# Redesigning a minibinder for a universal stress protein

The target is a universal stress protein from the bacterial phylum Pseudomonadota.

Target sequence: MYERILVPIDGSPTSDLGLKEAMRLAALTHGSLRLIHVIDEMSFALASDSYGVYAGELLDLLQQNGEELLAKAQALARAQGLPVDTVLYENLQKNVQQRVVDEAIDWRADVIVIGTHGRRGVRRMMLGSSAEGVARTSPVPVLLVRAPDTAT

Starting design, a 70-residue minibinder: SEEEKKKKRFEKMARLVKKAAEGGAPPNIIEYLIKQLSFMGYPAFASKETLEIKEFLEKKYPEAIKKYLN

A model of the two together, with the target as the first chain:
Amino acid sequence: MYERILVPIDGSPTSDLGLKEAMRLAALTHGSLRLIHVIDEMSFALASDSYGVYAGELLDLLQQNGEELLAKAQALARAQGLPVDTVLYENLQKNVQQRVVDEAIDWRADVIVIGTHGRRGVRRMMLGSSAEGVARTSPVPVLLVRAPDTAT
Amino acid sequence: SEEEKKKKRFEKMARLVKKAAEGGAPPNIIEYLIKQLSFMGYPAFASKETLEIKEFLEKKYPEAIKKYLN
């Protein structure tokens, strides 16, 4: 009974499509949403020591942006009267896909909703590496939301 | 204001991406950072400084700029 809906948010148009469909699903099931954003620790770790970039400053910017993305997405769901909360992770030990899957397990999600790009004849190539990893490893159903064929 | 905060974050992030590139960060790191710039929601490199940063990044990382910022 798809009443606990986990939605990865990254600010892209494809994640926006996922959020819209997840809100429709929550309205139908009288369910609730958890919105998740994951800061990729591999890029952070590699940027901090060798390249003249202060890791704390970069992390602060990524955290502020992630908080704003989640707040905007949460506001959209709240405007429709949907129960919703958010989680933000610094992913220091796991890749993005594993954090999303672990959150689905820990929160007892019924479904993960992920947006994808739609292109004719190349469906598998449209999944980002994180979304593809979630679909392959998730212990719960994954709803893939494809943009219309004319969308880029 | 919210718009002013977004502009300042974008400009600061753009400067960090250039600094990382000049410091020799691997291309996959720079691509990740360019992707983060695109998701900050500010419409573009609107100032002289940020336009110069875009031109620098386009020269060194044309595929990343094409993928995320064009």
């Amino acid at each position: 009974m798809y009443e606990r809906i986990l939605v990865p948010i990254d600010g892209s148009p494809t994640s926006d499509l996922g959020l819209k469909e997840a809100m429709r699903l929550a309205a139908l099931t009288h369910g609730s949403l958890r919105l998740i954003h994951v800061i990729d620790e591999m890029s952070f770790a590699l940027a901090s020591d060798s390249y003249g970039v202060y890791a704390g400053e970069l992390l602060d910017l990524l955290q502020q942006n992630g908080e704003e993305l989640l707040a905007k997405a949460q506001a959209l769901a709240r405007a429709q009267g949907l129960p919703v909360d958010t989680v933000l992770y610094e992913n220091l030990q796991k890749n993005v896909q594993q954090r999303v899957v672990d959150e689905a397990i820990d929160w007892r999600a019924d479904v993960i909703v992920i947006g994808t790009h739609g292109r004719r004849g190349v469906r598998r190539m449209m999944l980002g590496s994180s979304a593809e990893g979630v679909a392959r490893t998730s212990p719960v159903p994954v709803l893939l939301v494809r943009a219309p064929d004319t969308a880029t | 204001s919210e718009e002013e905060k977004k502009k300042k974050r974008f400009e600061k992030m753009a400067r960090l991406v250039k600094k990382a590139a000049e410091g020799g960060a691997p291309p996959n790191i720079i691509e990740y950072l360019i992707k983060q710039l695109s998701f900050m929601g500010y419409p573009a490199f609107a100032s002289k400084e940020t336009l110069e940063i875009k031109e620098f990044l386009e020269k060194k990382y044309p595929e990343a700029i094409k993928k995320y910022l064009n």

The site on the target is largely helical. Leu58, Leu61 and Leu62 form a hydrophobic patch, followed by the polar Gln64, Asn65 and Glu68. The target also offers the acidic Asp40, the aromatic Phe44 and Tyr51, and a loop from Asp10 to Ser12. The binder meets this surface with its first two helices and adjoining loops.

A script picks the swaps, and each mutant is built on the running best and compared with it. All structures and binding outcomes here are computed, with nothing measured in a lab.

## 1. A20L, I29F and Q36V

Problem: Is this triple mutant predicted to bind better or worse than the starting design?

Solution: Better; predicted binding improves. On binder helix 1, Ala20 only grazes the target, whereas Leu20 rests against its Tyr51 and Tyr54. On helix 2, Phe29 trades isoleucine's contact with target Ala47 for Phe44 and Leu58, and Val36 keeps glutamine's contact with target Leu62. Burying more hydrophobic surface probably helps, though no single swap can take the credit. All three carry forward.

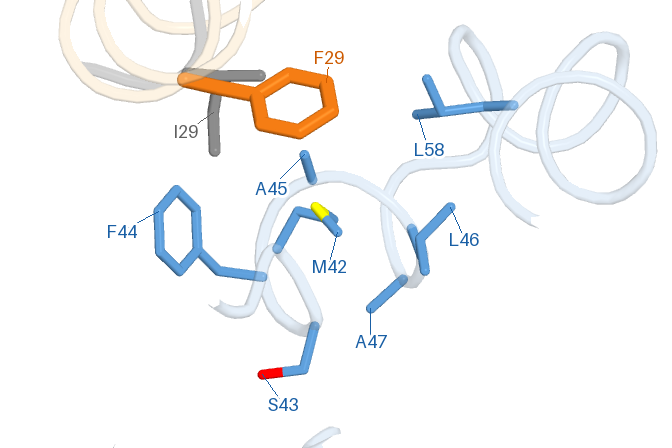
I29F, with the old side chain gray, the new one orange, and target residues including Phe44, Ala47 and Leu58 blue. In every panel, a dashed line is a polar contact in that particular model; a bond that most other predictions lack is treated as absent in the text.

## 2. Y32H

Problem: Is the Y32H mutant predicted to be the better binder?

Solution: No, it is predicted to be comparable. Tyr32, on binder helix 2, lies against target Asp40 and hydrogen-bonds to its backbone. Histidine finds no lasting partner, and binder Leu33 and Val36 lose touch with target Leu58 and Leu62, respectively. The contacts do not explain why this costs so little. The running best is unchanged.

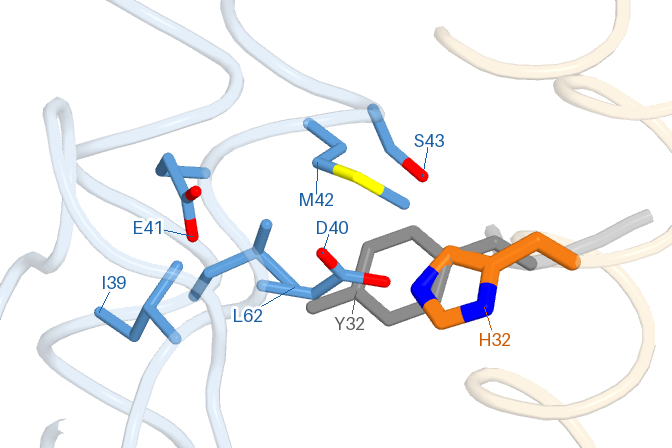
Y32H beside target Ile39, Asp40, Glu41 and Leu62.

## 3. K12W

Problem: True or false: with K12W, the binder is no longer expected to bind as well as the running best.

Solution: True, it is expected to bind far less well. Lys12, on binder helix 1, touches target Leu61 and forms a salt bridge with Glu57. The mutant cannot be placed reliably on the target, so blaming tryptophan's bulk or lack of charge is only an inference. Lysine stays.

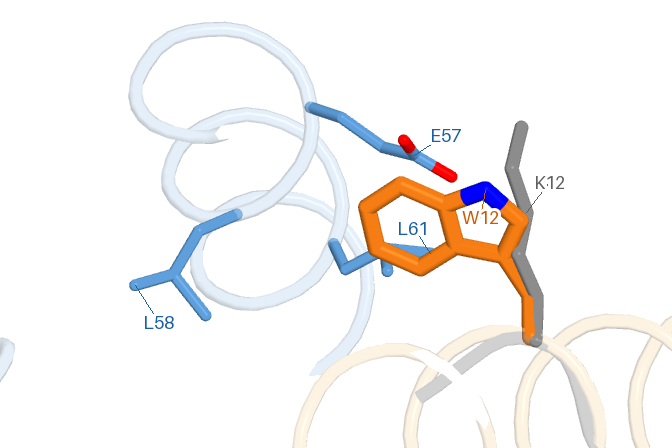
K12W laid onto the earlier design's pose, near target Glu57, Leu58 and Leu61.

## 4. L16E and F39L

Problem: Is predicted binding enhanced by L16E with F39L?

Solution: No, it is diminished in the prediction. Binder Leu16, on helix 1, sits against target Tyr54, Glu57 and Leu58. Glutamate instead touches target Leu61 and brings a negative charge close to Glu57. On helix 2, binder Phe39 covers target Gly11, Ser12 and Pro13, while leucine reaches only Ser12. Binder Lys6 also loses its salt bridge to target Glu68. Repulsion and thinner packing may both contribute, and neither swap is kept.

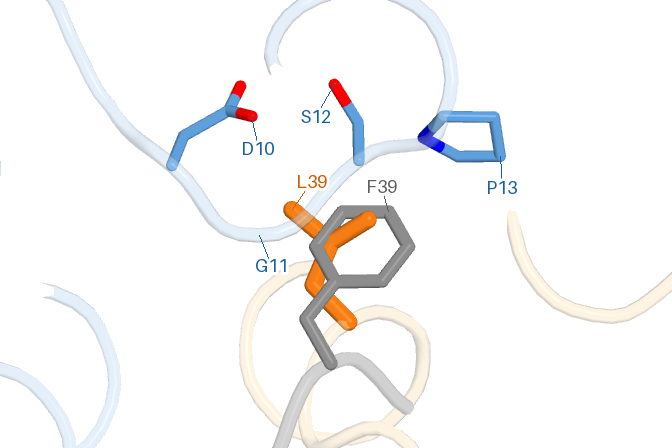
F39L beside target Asp10, Gly11, Ser12 and Pro13.

## 5. K19G and Y32F

Problem: True or false: K19G with Y32F would cost the binder some predicted binding.

Solution: True, and the predicted loss is large. In the running best, binder Lys19 leans on target Tyr54, and binder Tyr32 bonds to the backbone of target Asp40. The mutant yields no trustworthy complex and is dropped. Glycine may loosen helix 1, and phenylalanine lacks tyrosine's hydroxyl, but these effects cannot be separated here.

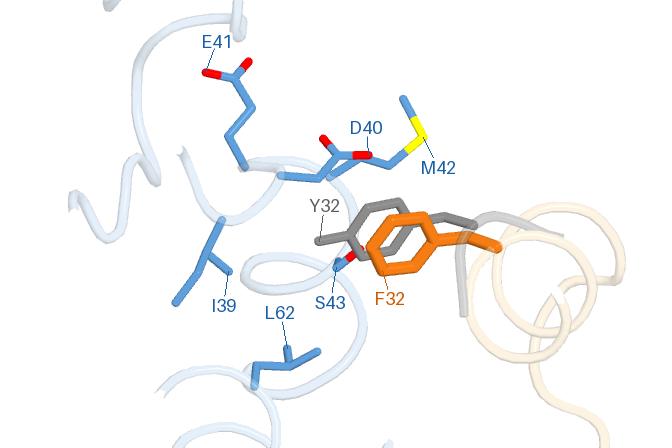
Y32F beside target Ile39, Asp40, Glu41 and Leu62.

## 6. M13L and S38A

Problem: Is M13L with S38A predicted to be affinity-enhancing, affinity-reducing or affinity-neutral?

Solution: Affinity-enhancing, as modelled. Met13, on binder helix 1, touches target Leu58, Leu61 and Leu62, while leucine keeps only Leu61. Binder position 38, on helix 2, has no consistent target contact before or after. A salt bridge appears between binder Lys35 and target Asp10 and may help, but the swapped residues' own contacts do not explain the gain. Both swaps join the running best.

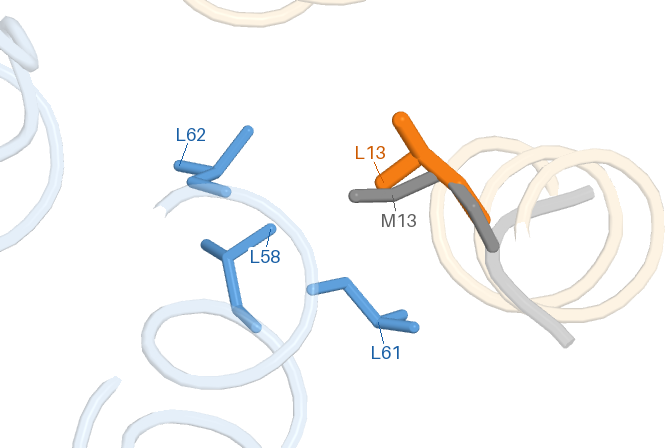
M13L facing target Leu58, Leu61 and Leu62.

## 7. L20Q and F39T

Problem: Should we expect L20Q with F39T to bind better or worse than the running best?

Solution: Worse; predicted binding drops sharply. Binder Leu20 rests on target Tyr54, which glutamine hardly reaches. Binder Thr39 keeps target Gly11 and hydrogen-bonds to Asn65, but gives up phenylalanine's contacts with Ser12 and Pro13. Binder Lys19 also gains a hydrogen bond to target Tyr54. The new bonds apparently fail to repay the lost packing, and both swaps are discarded.

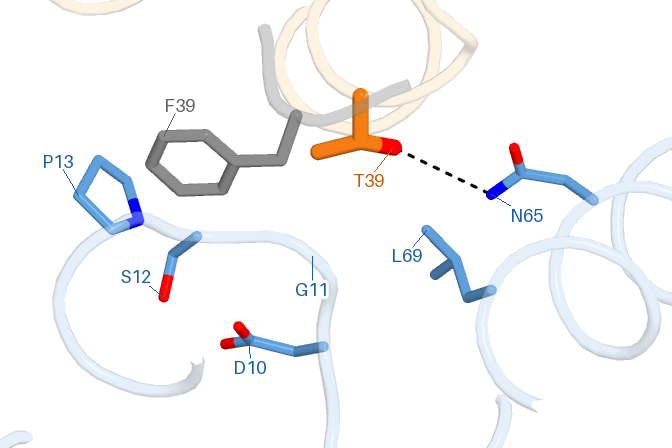
F39T with target Gly11, Ser12, Pro13 and Asn65.

## 8. L13F, L16Y and A25L

Problem: Is this triple mutant predicted to be the better binder?

Solution: No, it is predicted to be far worse. Beforehand, binder Leu13 meets target Leu61, binder Leu16 meets target Tyr54, Glu57 and Leu58, and Ala25 in the binder's loop has no regular partner. Afterwards, the binder's placement is too uncertain to read. Two aromatic rings may crowd helix 1 against the target, though the loop swap could matter too. None carries forward.

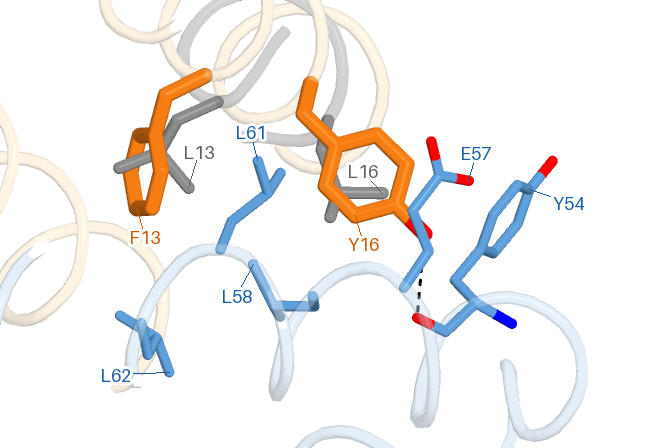
L16Y and L13F near target Tyr54, Glu57, Leu58 and Leu61.

## 9. F29G, Y32K and F39Q

Problem: True or false: with these swaps, modelled binding falls short of the running best.

Solution: True, the mutant is modelled to bind less well. Binder helix 2 loses three aromatic rings. Gly29 merely brushes target Phe44 and leaves Leu58, while Gln39 retains only target Gly11. Lys32 replaces tyrosine's packing and backbone bond at target Asp40 with a salt bridge, which seems too little compensation. The running best stands.

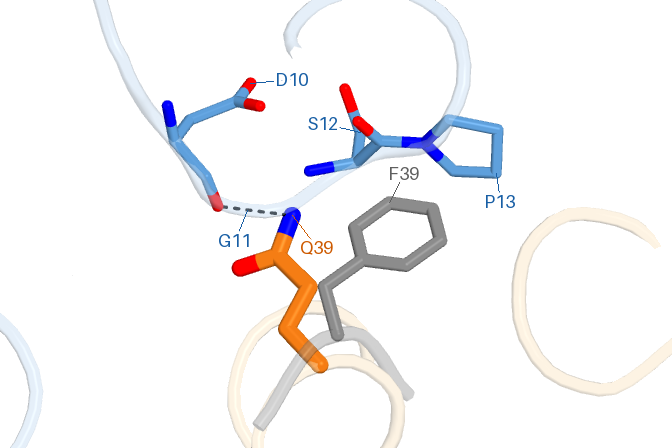
F39Q next to target Asp10, Gly11, Ser12 and Pro13.

## 10. K12D and A25Q

Problem: Do K12D and A25Q enhance computed binding?

Solution: No, computed binding is greatly diminished. Binder Asp12 touches target Leu61, as lysine does. In the binder's loop, Gln25 reaches further than alanine, contacting target Ala47 and hydrogen-bonding to Ser48 and Ser50. However, the binder shifts, and its Tyr32 and Lys35 lose their bonds to target Asp40 and Asp10. The move may cost more than the new contacts return. Neither swap is kept.

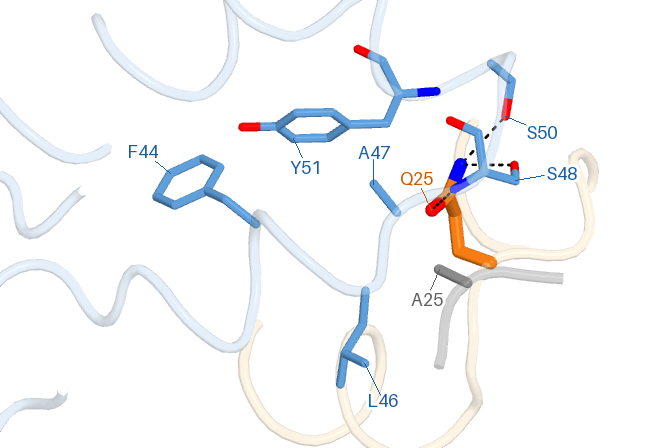
A25Q near target Ala47, Ser48, Ser50 and Tyr51.

## 11. L20I, F29D and F39N

Problem: True or false: these swaps would cost the binder some predicted binding.

Solution: False; predicted binding is about the same. Binder Ile20 keeps leucine's contact with target Tyr54 and adds Tyr51. Binder Asp29 leaves target Leu58 but lies against Ser43 and Phe44, hydrogen-bonding to the Phe44 backbone and to Tyr51. Binder Asn39 loses target Pro13, keeps Gly11 and Ser12, and bonds to the Asp10 backbone. Well-placed polar groups may thus stand in for rings. With no gain, the running best stays.

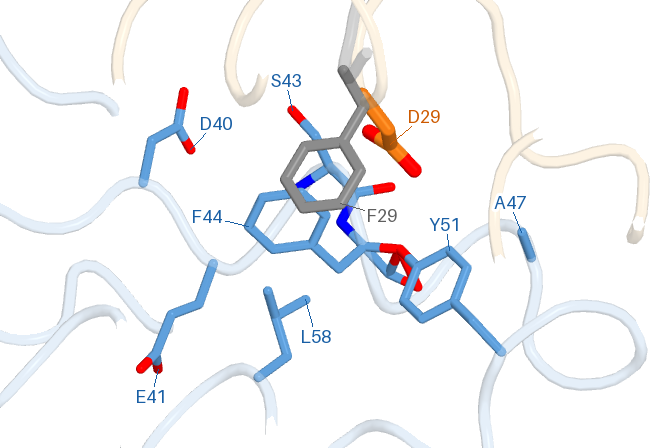
F29D among target Ser43, Phe44, Tyr51 and Leu58.

## 12. L13V

Problem: Does L13V enhance predicted affinity, reduce it or leave it alone?

Solution: It greatly reduces predicted affinity. Binder Val13 still touches target Leu61, as leucine does, while binder Val36 loses target Leu62. That small change hardly accounts for the drop. Valine is shorter and less comfortable in a helix, so it may disturb how the binder's helices sit. Leucine remains.

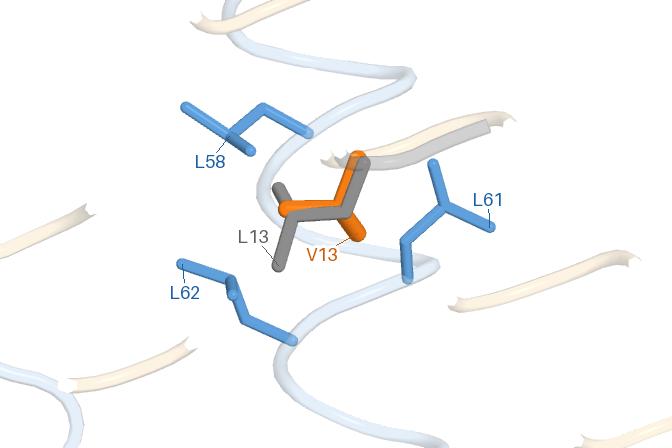
L13V facing target Leu58, Leu61 and Leu62.

## 13. R9I and L33V

Problem: Is R9I with L33V expected to bind better or worse than the running best?

Solution: Worse; expected binding falls steeply. Arg9, on binder helix 1, runs along target Gln64 and Asn65 and forms a salt bridge with Glu68. Isoleucine keeps only Gln64. On helix 2, binder Leu33 presses against target Leu58 and Leu62, whereas valine just skims Leu58. The bridge from binder Lys35 to target Asp10 also goes. Lost reach and lost charge are both plausible causes, and the mutant is set aside.

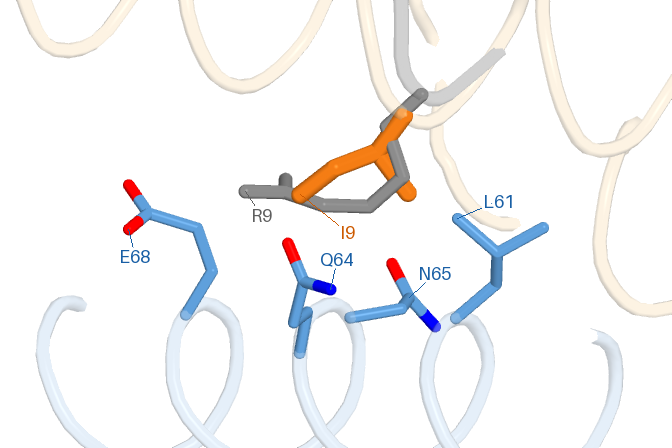
R9I beside target Leu61, Gln64, Asn65 and Glu68.

## 14. R9S, K35Y and V36F

Problem: Do these three swaps give a better predicted binder?

Solution: No, the prediction is far worse, with no dependable arrangement of the two proteins. The swaps remove binder Arg9 and Lys35, which pair with target Glu68 and Asp10, and put a large ring where binder Val36 meets target Leu62. Missing salt bridges, crowding or both could be responsible. All three are dropped.

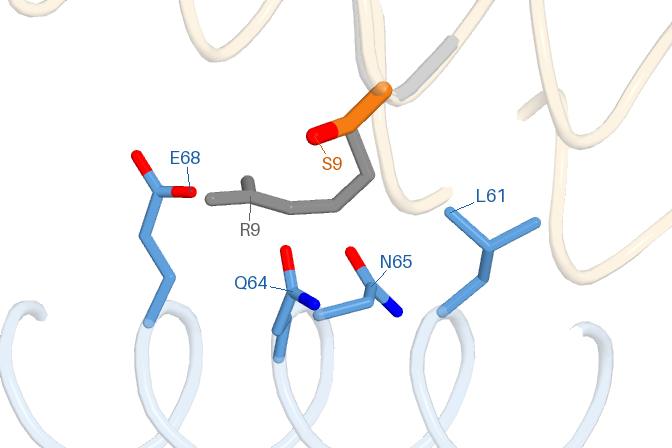
R9S laid onto the earlier design's pose, near target Gln64, Asn65 and Glu68.

## 15. L16A

Problem: True or false: with L16A, the binder is no longer predicted to bind as well as the running best.

Solution: False; it is now predicted to bind better. Binder Leu16 contacts target Tyr54, Glu57 and Leu58, whereas alanine sits on Val53 as the binder shifts. Binder Lys19 moves from target Tyr54 to Val53, and binder Leu20 gains target Ser48 and Val53. The small side chain seems to let helix 1 settle more favorably, even though binder Lys35 loses its bridge to target Asp10. L16A carries forward.

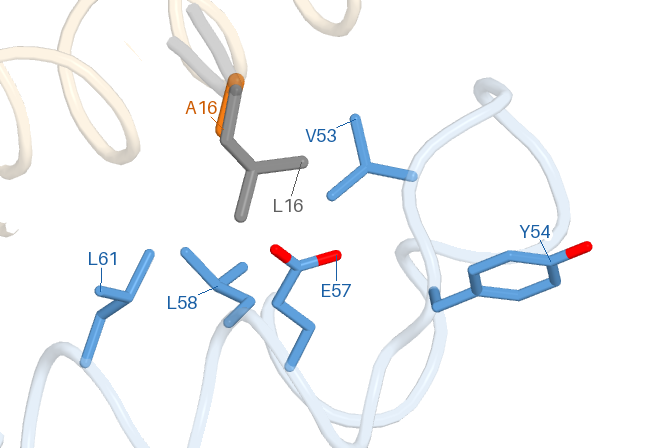
L16A with target Val53, Tyr54, Glu57 and Leu58.

## 16. Y32F

Problem: Is modelled binding enhanced by Y32F alone?

Solution: No, modelled binding is severely diminished. Binder Tyr32 lies against target Asp40 and Glu41 and bonds to the Asp40 backbone. Without its hydroxyl, no convincing complex emerges. Yet histidine loses that bond with little effect in an earlier design, so the bond alone is an incomplete explanation. Perhaps this acidic spot disfavors a wholly nonpolar ring, or the shifted binder depends more on tyrosine. Tyr32 stays.

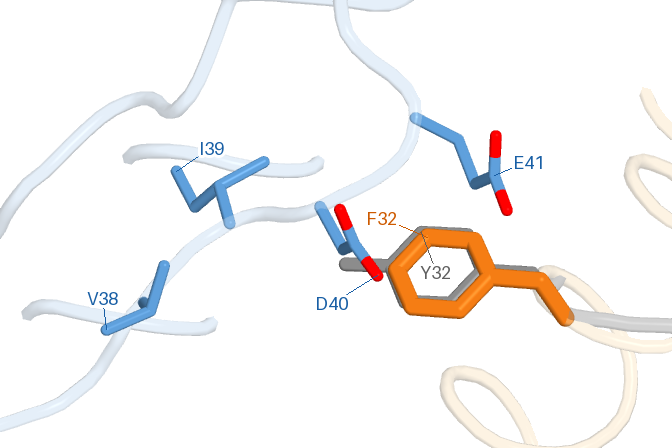
Y32F laid onto the earlier design's pose, near target Val38, Ile39, Asp40 and Glu41.

## 17. L13F, A25L and K66H

Problem: Is this combination predicted to be affinity-enhancing, affinity-reducing or affinity-neutral?

Solution: Strongly affinity-reducing, by prediction. Binder Leu13 only grazes target Leu58 and Leu61, while phenylalanine rests on Leu61 and Leu62. Binder Leu25 trades alanine's contact with target Tyr51 for Ser50. Position 66, on binder helix 4, has no steady partner either way. The binder moves, pulling its Ala16 and Lys19 off target Val53 and breaking the bridge from its Lys6 to target Glu68. Added bulk may be displacing it. The swaps are not kept.

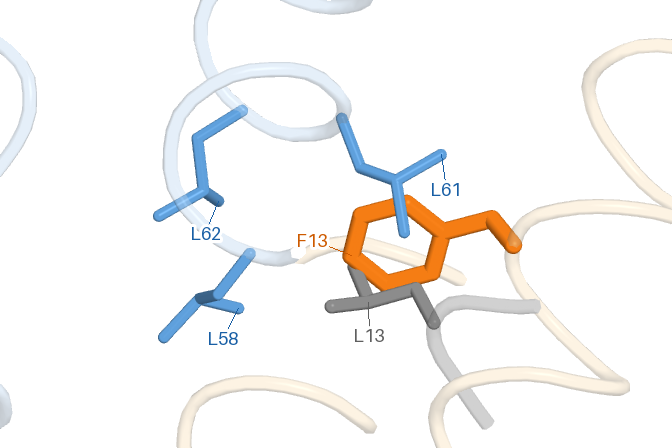
L13F facing target Leu58, Leu61 and Leu62.

## What this target wants from a binder

The overall best is mutant 15, which carries M13L, L16A, A20L, I29F, Q36V and S38A. It is predicted to bind far better than the start, and its interface is modelled with confidence.

Final sequence: SEEEKKKKRFEKLARAVKKLAEGGAPPNFIEYLIKVLAFMGYPAFASKETLEIKEFLEKKYPEAIKKYLN

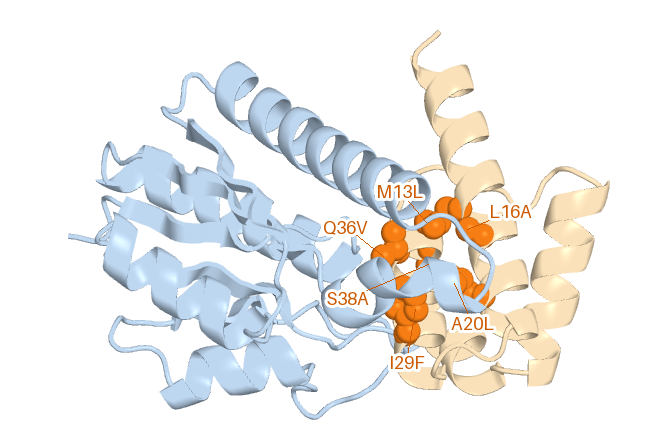
The final complex, with the target pale blue, the binder pale orange, and side chains that differ from the start as orange spheres.

On binder helix 1, the predictions favor long, positive side chains: Lys6 and Arg9 for target Glu68, and Lys12 over target Leu61. Further along, size seems to matter. Leucine fares best at binder position 13, and a small Ala16 joins Lys19 and a hydrophobic Leu20 around target Val53. In the binder's loop, the compact Ala25 and Pro26 meet target Tyr51.

On binder helix 2, the predictions favor Phe29 against target Phe44 and Leu58, Tyr32 at target Asp40, Val36 on target Leu62, and Phe39 over the target's Asp10 to Ser12 loop. Hydrogen-bonding aspartate and asparagine are tolerated at binder positions 29 and 39, at least together and alongside Ile20.

The clearest swaps to avoid are K12W, L13V and Y32F, each predicted to be very costly alone. Combined mutants also caution, less directly, against acids at binder positions 12 and 16, extra bulk at 13, 16, 25 and 36, and shorter side chains at 9 and 33. Above all, the predictions favor side chains that suit the fit of the whole binder, since a new local contact can come with losses elsewhere.